Engineer: The target is a topoisomerase from Nitrososphaerota: MLVSEQEILELKEFIFQLNAIENGVVIVEGKRDSNALRKIGYTGKVLEFHRFTGMINFTDSVAKFERLIILFDRDKKGRTLTGKTIQLLQRRTKVDLTFKRKLRIITKGKIMFIEQLVSYESYLA

The starting binder is: QSEEEVKEMYKYVFDDMEEIVDELGSKKLAIEAYKKFKKVLKETGDAKKALKAAQKLMDDAVNQ

Predicted structure:
């Protein structure tokens, strides 16, 4: 994958901003996604939807956190998870989509799956 | 970075309106967010301000 110097700089800024959040939890679908975030330098709390026993168990378990940074995949399943998460949590806690949108801009829409972020690791080291 | 490059980068927020509709649960709100982006961009010539304005509308819809 060819990655411009500007894209690398913007992704470093993205990770810095994500790491600066003190009272937030990043939400991803599964282990490959959380591993990819670790590999590009995220050091904060991450929770995986697939470790919960369904949507209601998931949303009830995470409603206690002050801010949920949603980073589900952009495929049909991920879009459905995003929409249901907003629907069930929007009056219970802060649902934050700004990082999902920033990532889309930075990567120029090329990343469909969060696990694909691992391809940036060598550029960020 | 040219102004055109910055504007092109921000278009990727709106490159798939179905995704936005899925996120907001409302086609009307997704269209309003896009219209807000275009309006503020035209008024200010500032893509960052335009994106912030549209994102505020979307965030208000998400966190009501």
């Amino acid at each position: 994958m060819l990655v411009s110097e500007q894209e690398i700089l913007e992704l470093k800024e993205f990770i810095f901003q994500l790491n600066a959040i003190e009272n937030g939890v990043v939400i991803v679908e599964g282990k490959r996604d959380s591993n990819a975030l670790r590999k590009i330098g995220y050091t904060g709390k991450v929770l995986e939807f697939h470790r919960f026993t369904g949507m209601i168990n998931f949303t009830d378990s995470v409603a206690k956190f002050e801010r949920l940074i949603i980073l589900f995949d952009r495929d049909k399943k991920g879009r459905t998870l995003t929409g249901k998460t907003i629907q069930l949590l929007q009056r219970r806690t802060k649902v934050d989509l700004t990082f999902k949108r920033k990532l889309r801009i930075i990567t120029k829409g090329k990343i469909m799956f969060i696990e694909q972020l691992v391809s940036y690791e060598s550029y960020l080291a | 970075q040219s102004e055109e490059e910055v504007k092109e980068m921000y278009k990727y927020v709106f490159d798939d309106m179905e995704e936005i509709v899925d996120e907001l649960g409302s086609k009307k709100l997704a269209i309003e967010a896009y219209k807000k982006f275009k309006k503020v961009l035209k008024e200010t010539g500032d893509a960052k301000k335009a994106l912030k304005a549209a994102q505020k509308l979307m965030d208000d819809a998400v966190n009501q």

Analyst: Every structure and outcome here is a computed view of the interface, not a laboratory measurement.

Engineer: What does V62W/N63Y do in the binder's third helix?

Analyst: Computed binding goes down. V62 rests against target I86 and V95 and makes a backbone hydrogen bond to Q90, while binder N63 hydrogen-bonds to the V95 backbone. Two large rings may crowd this patch, but the variant has no reliable placement to confirm that. The start remains the working design.

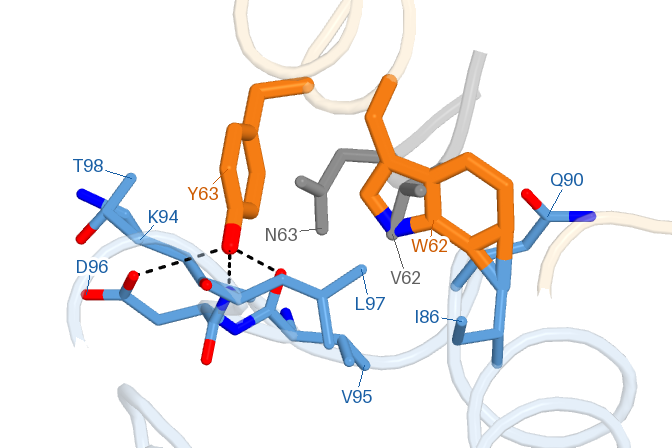
V62W/N63Y near target I86, Q90 and V95, with old side chains gray, new ones orange and target residues blue. Here and below, any dashes link polar atoms that lie close in one sampled model; the discussion ignores those that don't recur across predictions.

Engineer: How about E19R/V62I?

Analyst: It is predicted to weaken binding. Binder E19, in helix 1, forms salt bridges with target R74, K100 and R104. Arginine would face three like charges, a plausible penalty, though the larger residue at 62 may contribute.

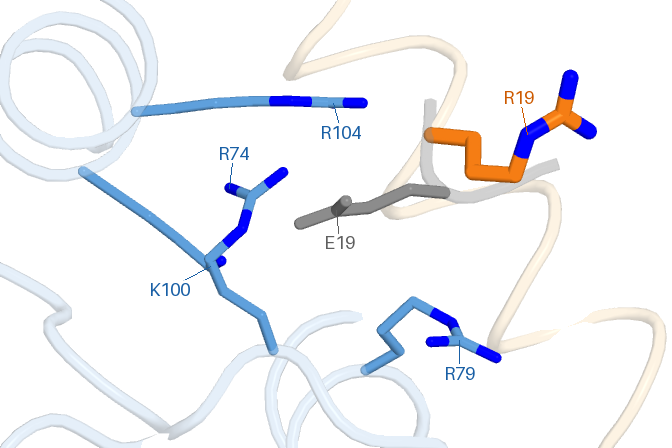
E19R with target R74, R79, K100 and R104.

Engineer: And Y12N/E19D, both in helix 1?

Analyst: The calculation disfavors it. Y12 lies against target K108, and asparagine removes its ring. Aspartate keeps the charge at 19 but may be too short for the same salt bridges. The new contacts are uncertain, so neither swap can be singled out.

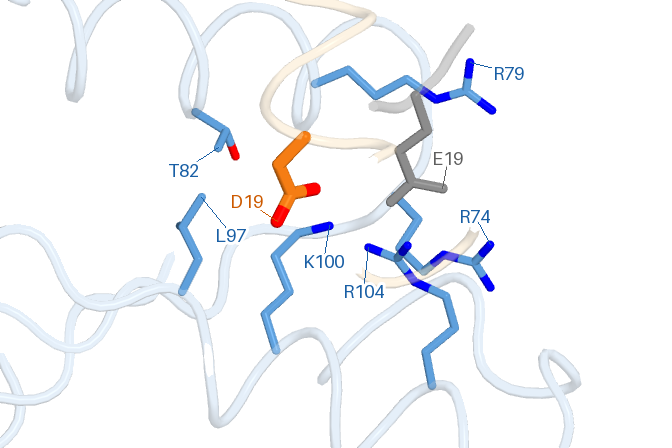
E19D laid onto the earlier design's pose, with target R74, K100 and R104.

Engineer: What comes of M9L/V62I/N63F?

Analyst: That is computed to be unfavorable. M9, in helix 1, has no lasting target contact. Phenylalanine lacks the amide with which N63 can bond to the target's V95 backbone, which may matter, though no dependable bound structure emerges.

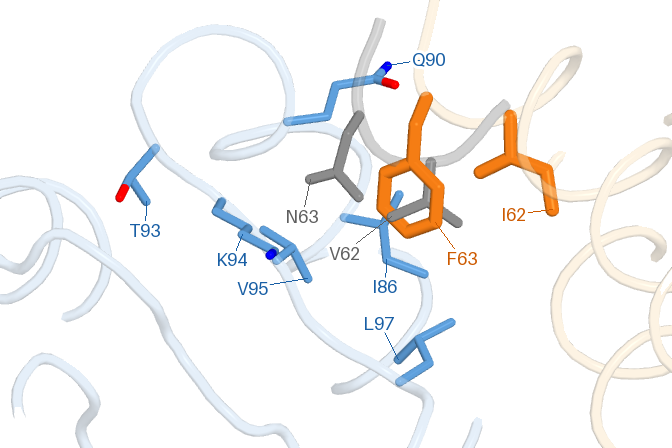
V62I/N63F with target I86, Q90, K94 and V95.

Engineer: What about Y12N/E23L?

Analyst: Computed binding drops. E23, in helix 1, touches target T82 and pairs with K100. Leucine cannot make that salt bridge, and the ring at binder position 12 goes too. Either loss could count, as the binder's position is unresolved.

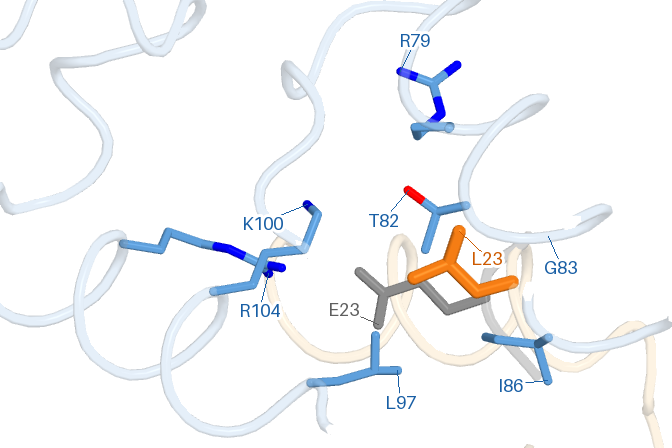
E23L with target R79, T82 and K100.

Engineer: How does V6I/E19D fare?

Analyst: Weaker binding is predicted, with no clear docking arrangement. V6, in helix 1, makes no stable target contact, so suspicion falls on E19D. Reach, as well as charge, seems to matter there.

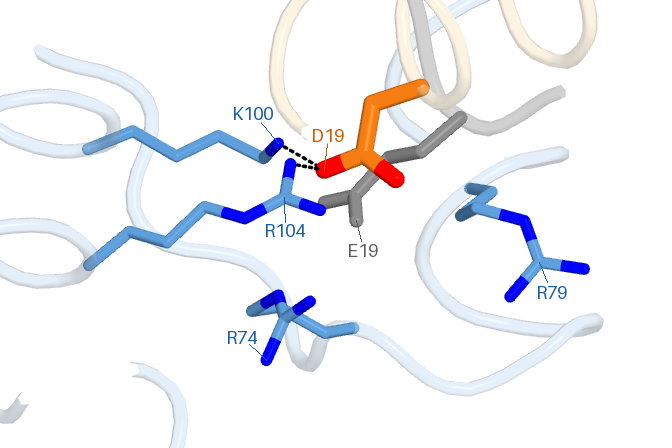
E19D with target R74, R79, K100 and R104.

Engineer: And V13H/E23V?

Analyst: The pair is disfavored by the calculation. V13, in helix 1, makes a nonpolar contact with target I105, which a more polar histidine may suit less well. Valine at 23 removes the charge facing target K100. Both are inferences from the old contacts, since the new ones are uncertain.

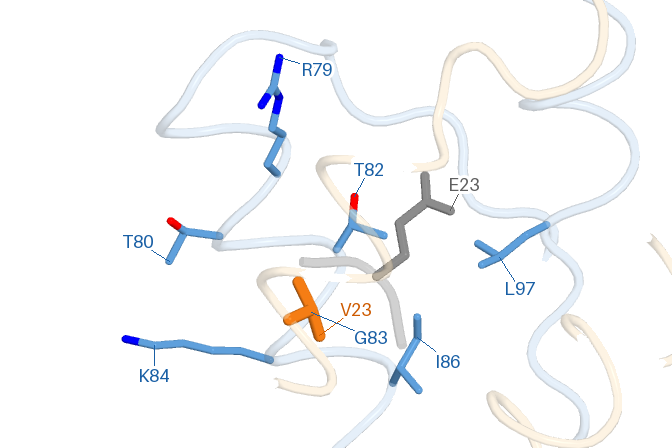
E23V laid onto the earlier design's pose, with target R79, T82 and I86.

Engineer: What happens with M9I/D22P/L51A?

Analyst: Computed binding falls, and the complex is poorly defined. D22 leans on target R79, L51 in helix 3 grazes target I105, and M9 has no regular partner. Proline at 22 removes an acid and could distort helix 1.

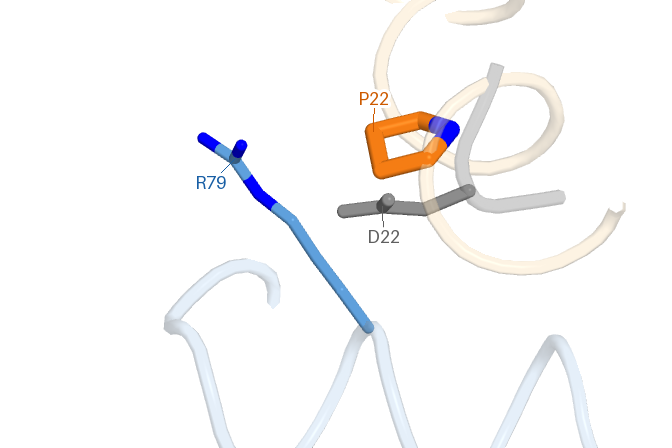
D22P laid onto the earlier design's pose, with target R79.

Engineer: How about K52A/Q55H in helix 3?

Analyst: Computed binding goes up, and this becomes the working design. Q55 touches target R101, whereas H55 lies against both R101 and I105. Position 52 has no steady partner before or after. The ring's broader contact is a plausible cause, though the swaps are not separated.

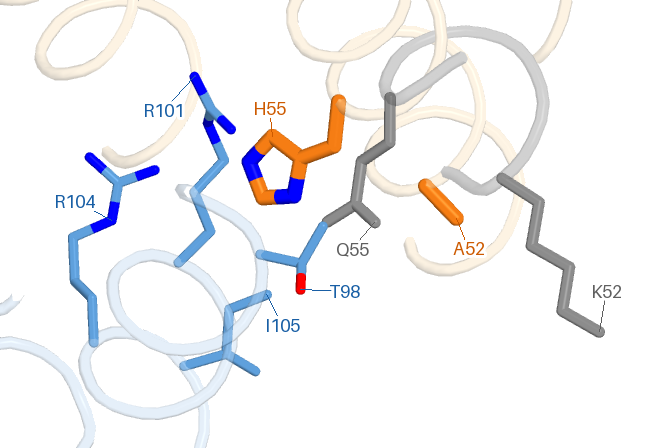
K52A/Q55H with target T98, R101, R104 and I105.

Engineer: On that background, what does E19Q/E23H do?

Analyst: It is predicted to weaken binding. The two glutamates supply salt bridges to target R74, K100 and R104. The new geometry is unreliable, but glutamine is about glutamate's size and histidine is mostly neutral, which suggests that polarity cannot replace negative charge.

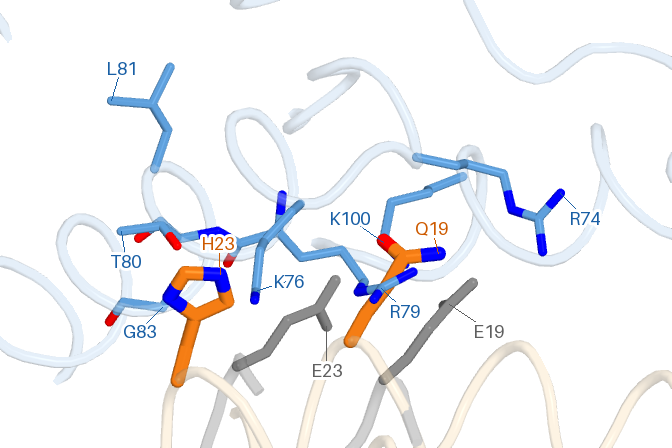
E19Q/E23H laid onto the earlier design's pose, with target R74, R79 and K100.

Engineer: And D16Y/E19V?

Analyst: Computed binding goes down sharply. D16, a helical turn from E19, also pairs with target R104. Removing both acids probably leaves that basic patch short of partners, although no trustworthy placement shows it.

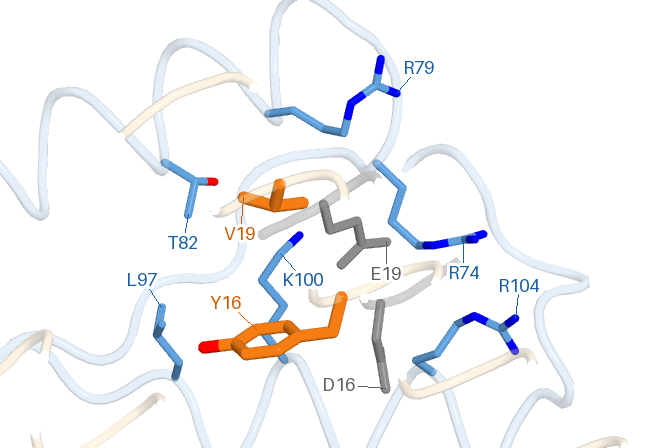
D16Y/E19V with target R74, K100 and R104.

Engineer: What about D15G/D22A?

Analyst: The calculation disfavors this design and leaves its contacts unsettled. D15 only brushes target R74 and R104, but D22 has a salt bridge to target R79 in the working design. Alanine cannot keep it, and glycine may loosen helix 1.

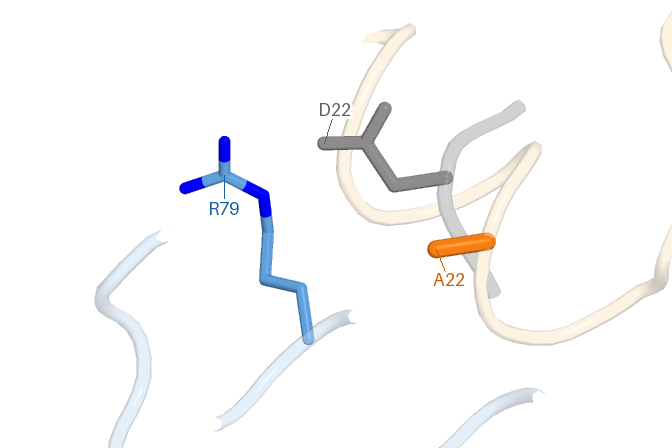
D22A with target R79.

Engineer: How does Y12N/M58I fare?

Analyst: It is predicted to strengthen binding greatly, and both swaps enter the working design. Where Y12 touches target K108, N12 makes a backbone hydrogen bond to R104 and meets I105. In helix 3, I58 gives up methionine's contact with target R101, while binder H55 gains a hydrogen bond to it. Binder D15 and E19 settle against target R104, though E19 loses its contacts with R74 and R79.

Smaller side chains may let the helices sit differently. The earlier Y12N designs also alter E19 or E23, which could explain their losses, but neither swap here earns the credit alone.

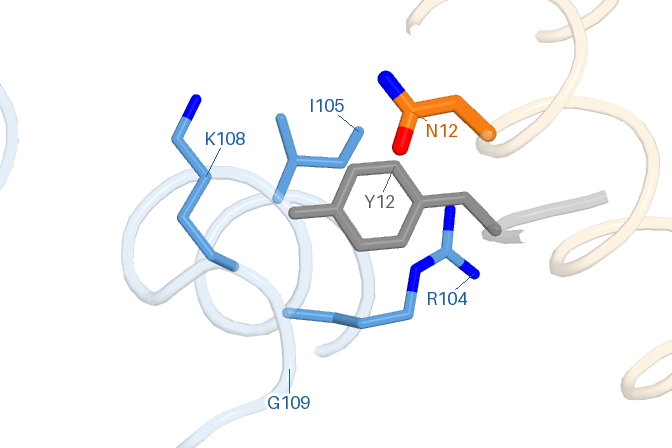
Y12N with target R104, I105, K108 and G109.

Engineer: What does D15E/L24K do in helix 1?

Analyst: It is computed to be strongly unfavorable. D15 rests on target R104, and L24 on target I86. Lysine would put a charge against that nonpolar side chain, while glutamate lengthens the acid at 15. Without a credible bound structure, the blame is uncertain.

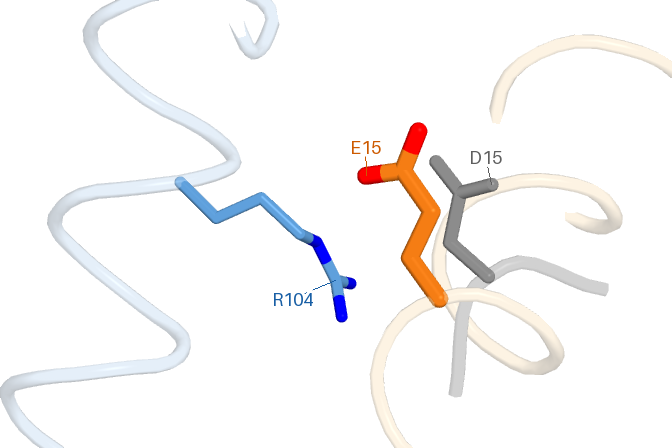
D15E laid onto the earlier design's pose, with target R104.

Engineer: And E8N/E18Q, in the same helix?

Analyst: Computed binding falls steeply. E8 pairs with target K108 and E18 skims target R79, but neither amide holds a contact. Binder H55 also loses its hydrogen bond to target R101. Gains elsewhere, including a salt bridge from binder K48 to target E10, apparently do not compensate.

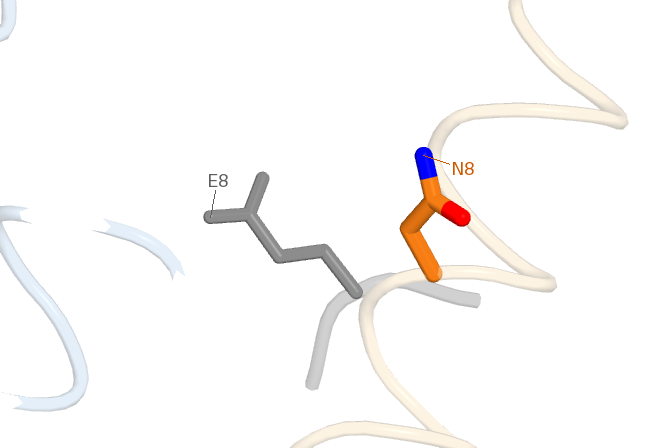
E8N, with the old binder laid onto the new pose and no target residue close enough to draw.

Engineer: What about E8W/E18A?

Analyst: Much weaker binding is predicted. W8 lies against target I105 and K108 and hydrogen-bonds to the K108 backbone, while A18 has no stable partner. The salt bridge from position 8 is gone, as are binder H55's hydrogen bond and some packing on target R104. Those losses may outweigh the ring's new contacts.

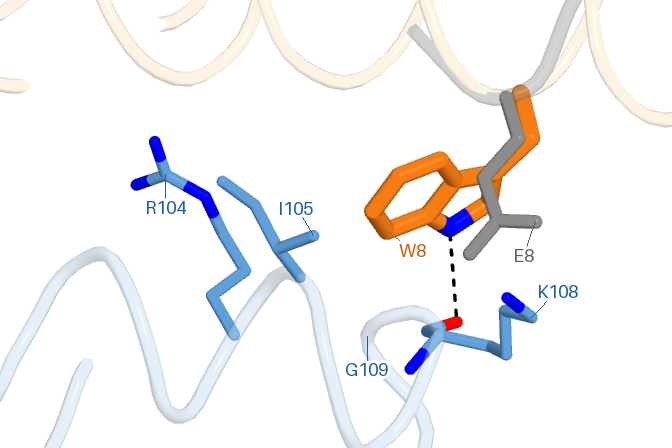
E8W with target I105 and K108, the old binder laid onto the new pose.

Engineer: How about E8D/E23A?

Analyst: The calculation strongly disfavors it. The shorter D8 no longer holds target K108. A23 touches target G83 but gives up R79, T82 and the K100 salt bridge, and binder E19 loses its bridge to target R104. Lost charge pairing along helix 1 is the likely cost.

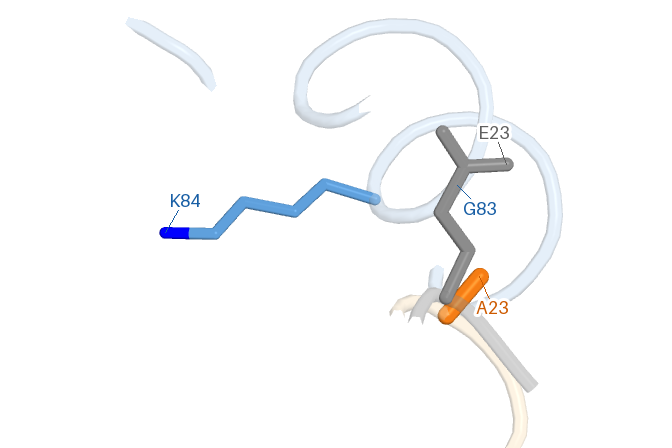
E23A with target G83 and K84, the old binder laid onto the new pose.

Engineer: And F14L/D15E/A52E?

Analyst: Computed binding rises, and all three join the working design. E15 turns a simple contact with target R104 into a salt bridge, E52 just reaches target I105, and position 14 in helix 1 still has no consistent partner. Binder N12 adds a hydrogen bond to target R104, although the bridges from E8 to target K108 and E19 to target K100 disappear.

The longer acid may help, but it is not isolated. Its presence here suggests that L24K is the main liability in D15E/L24K.

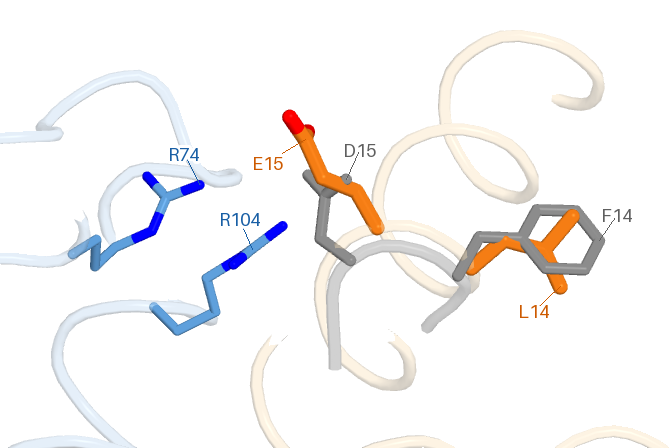
F14L/D15E with target R74 and R104, the old binder laid onto the new pose.

Engineer: Which design is best overall?

Analyst: This one, with a confidently modelled interface and far stronger predicted binding than the start. It carries Y12N/F14L/D15E/K52E/Q55H/M58I: QSEEEVKEMYKNVLEDMEEIVDELGSKKLAIEAYKKFKKVLKETGDAKKALEAAHKLIDDAVNQ

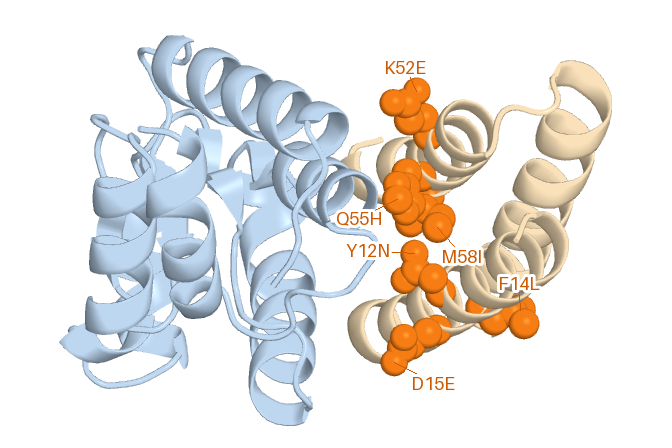
The whole final complex, target pale blue and binder pale orange, with side chains that differ from the start as orange spheres.

Engineer: So what does this target want from a binder?

Analyst: The predictions favor an acidic face on helix 1. Binder E15, D16 and E19 pair with target R104, E19 also with R74, D22 with R79, and E23 with K100. Glutamate's reach appears useful at 19 and perhaps 15, and a small amide at 12 can hydrogen-bond to target R104.

Helix 3 is favored with mixed chemistry: histidine at 55 against target R101 and I105, leucine at 51 on I105, an acid at 59 for R101, and lysine at 48 for E10. A compact valine at 62 meets target L97 and Q90.

The calculation disfavors designs that remove the acids at binder 19, 22 or 23, enlarge 62 and 63, put proline in helix 1, or make V13 or L24 polar. Replacing binder E8 also accompanies large predicted losses, although its salt bridge is absent from the best design, so contacts do not fully explain that. Since every design combines swaps, each single-position preference remains an inference.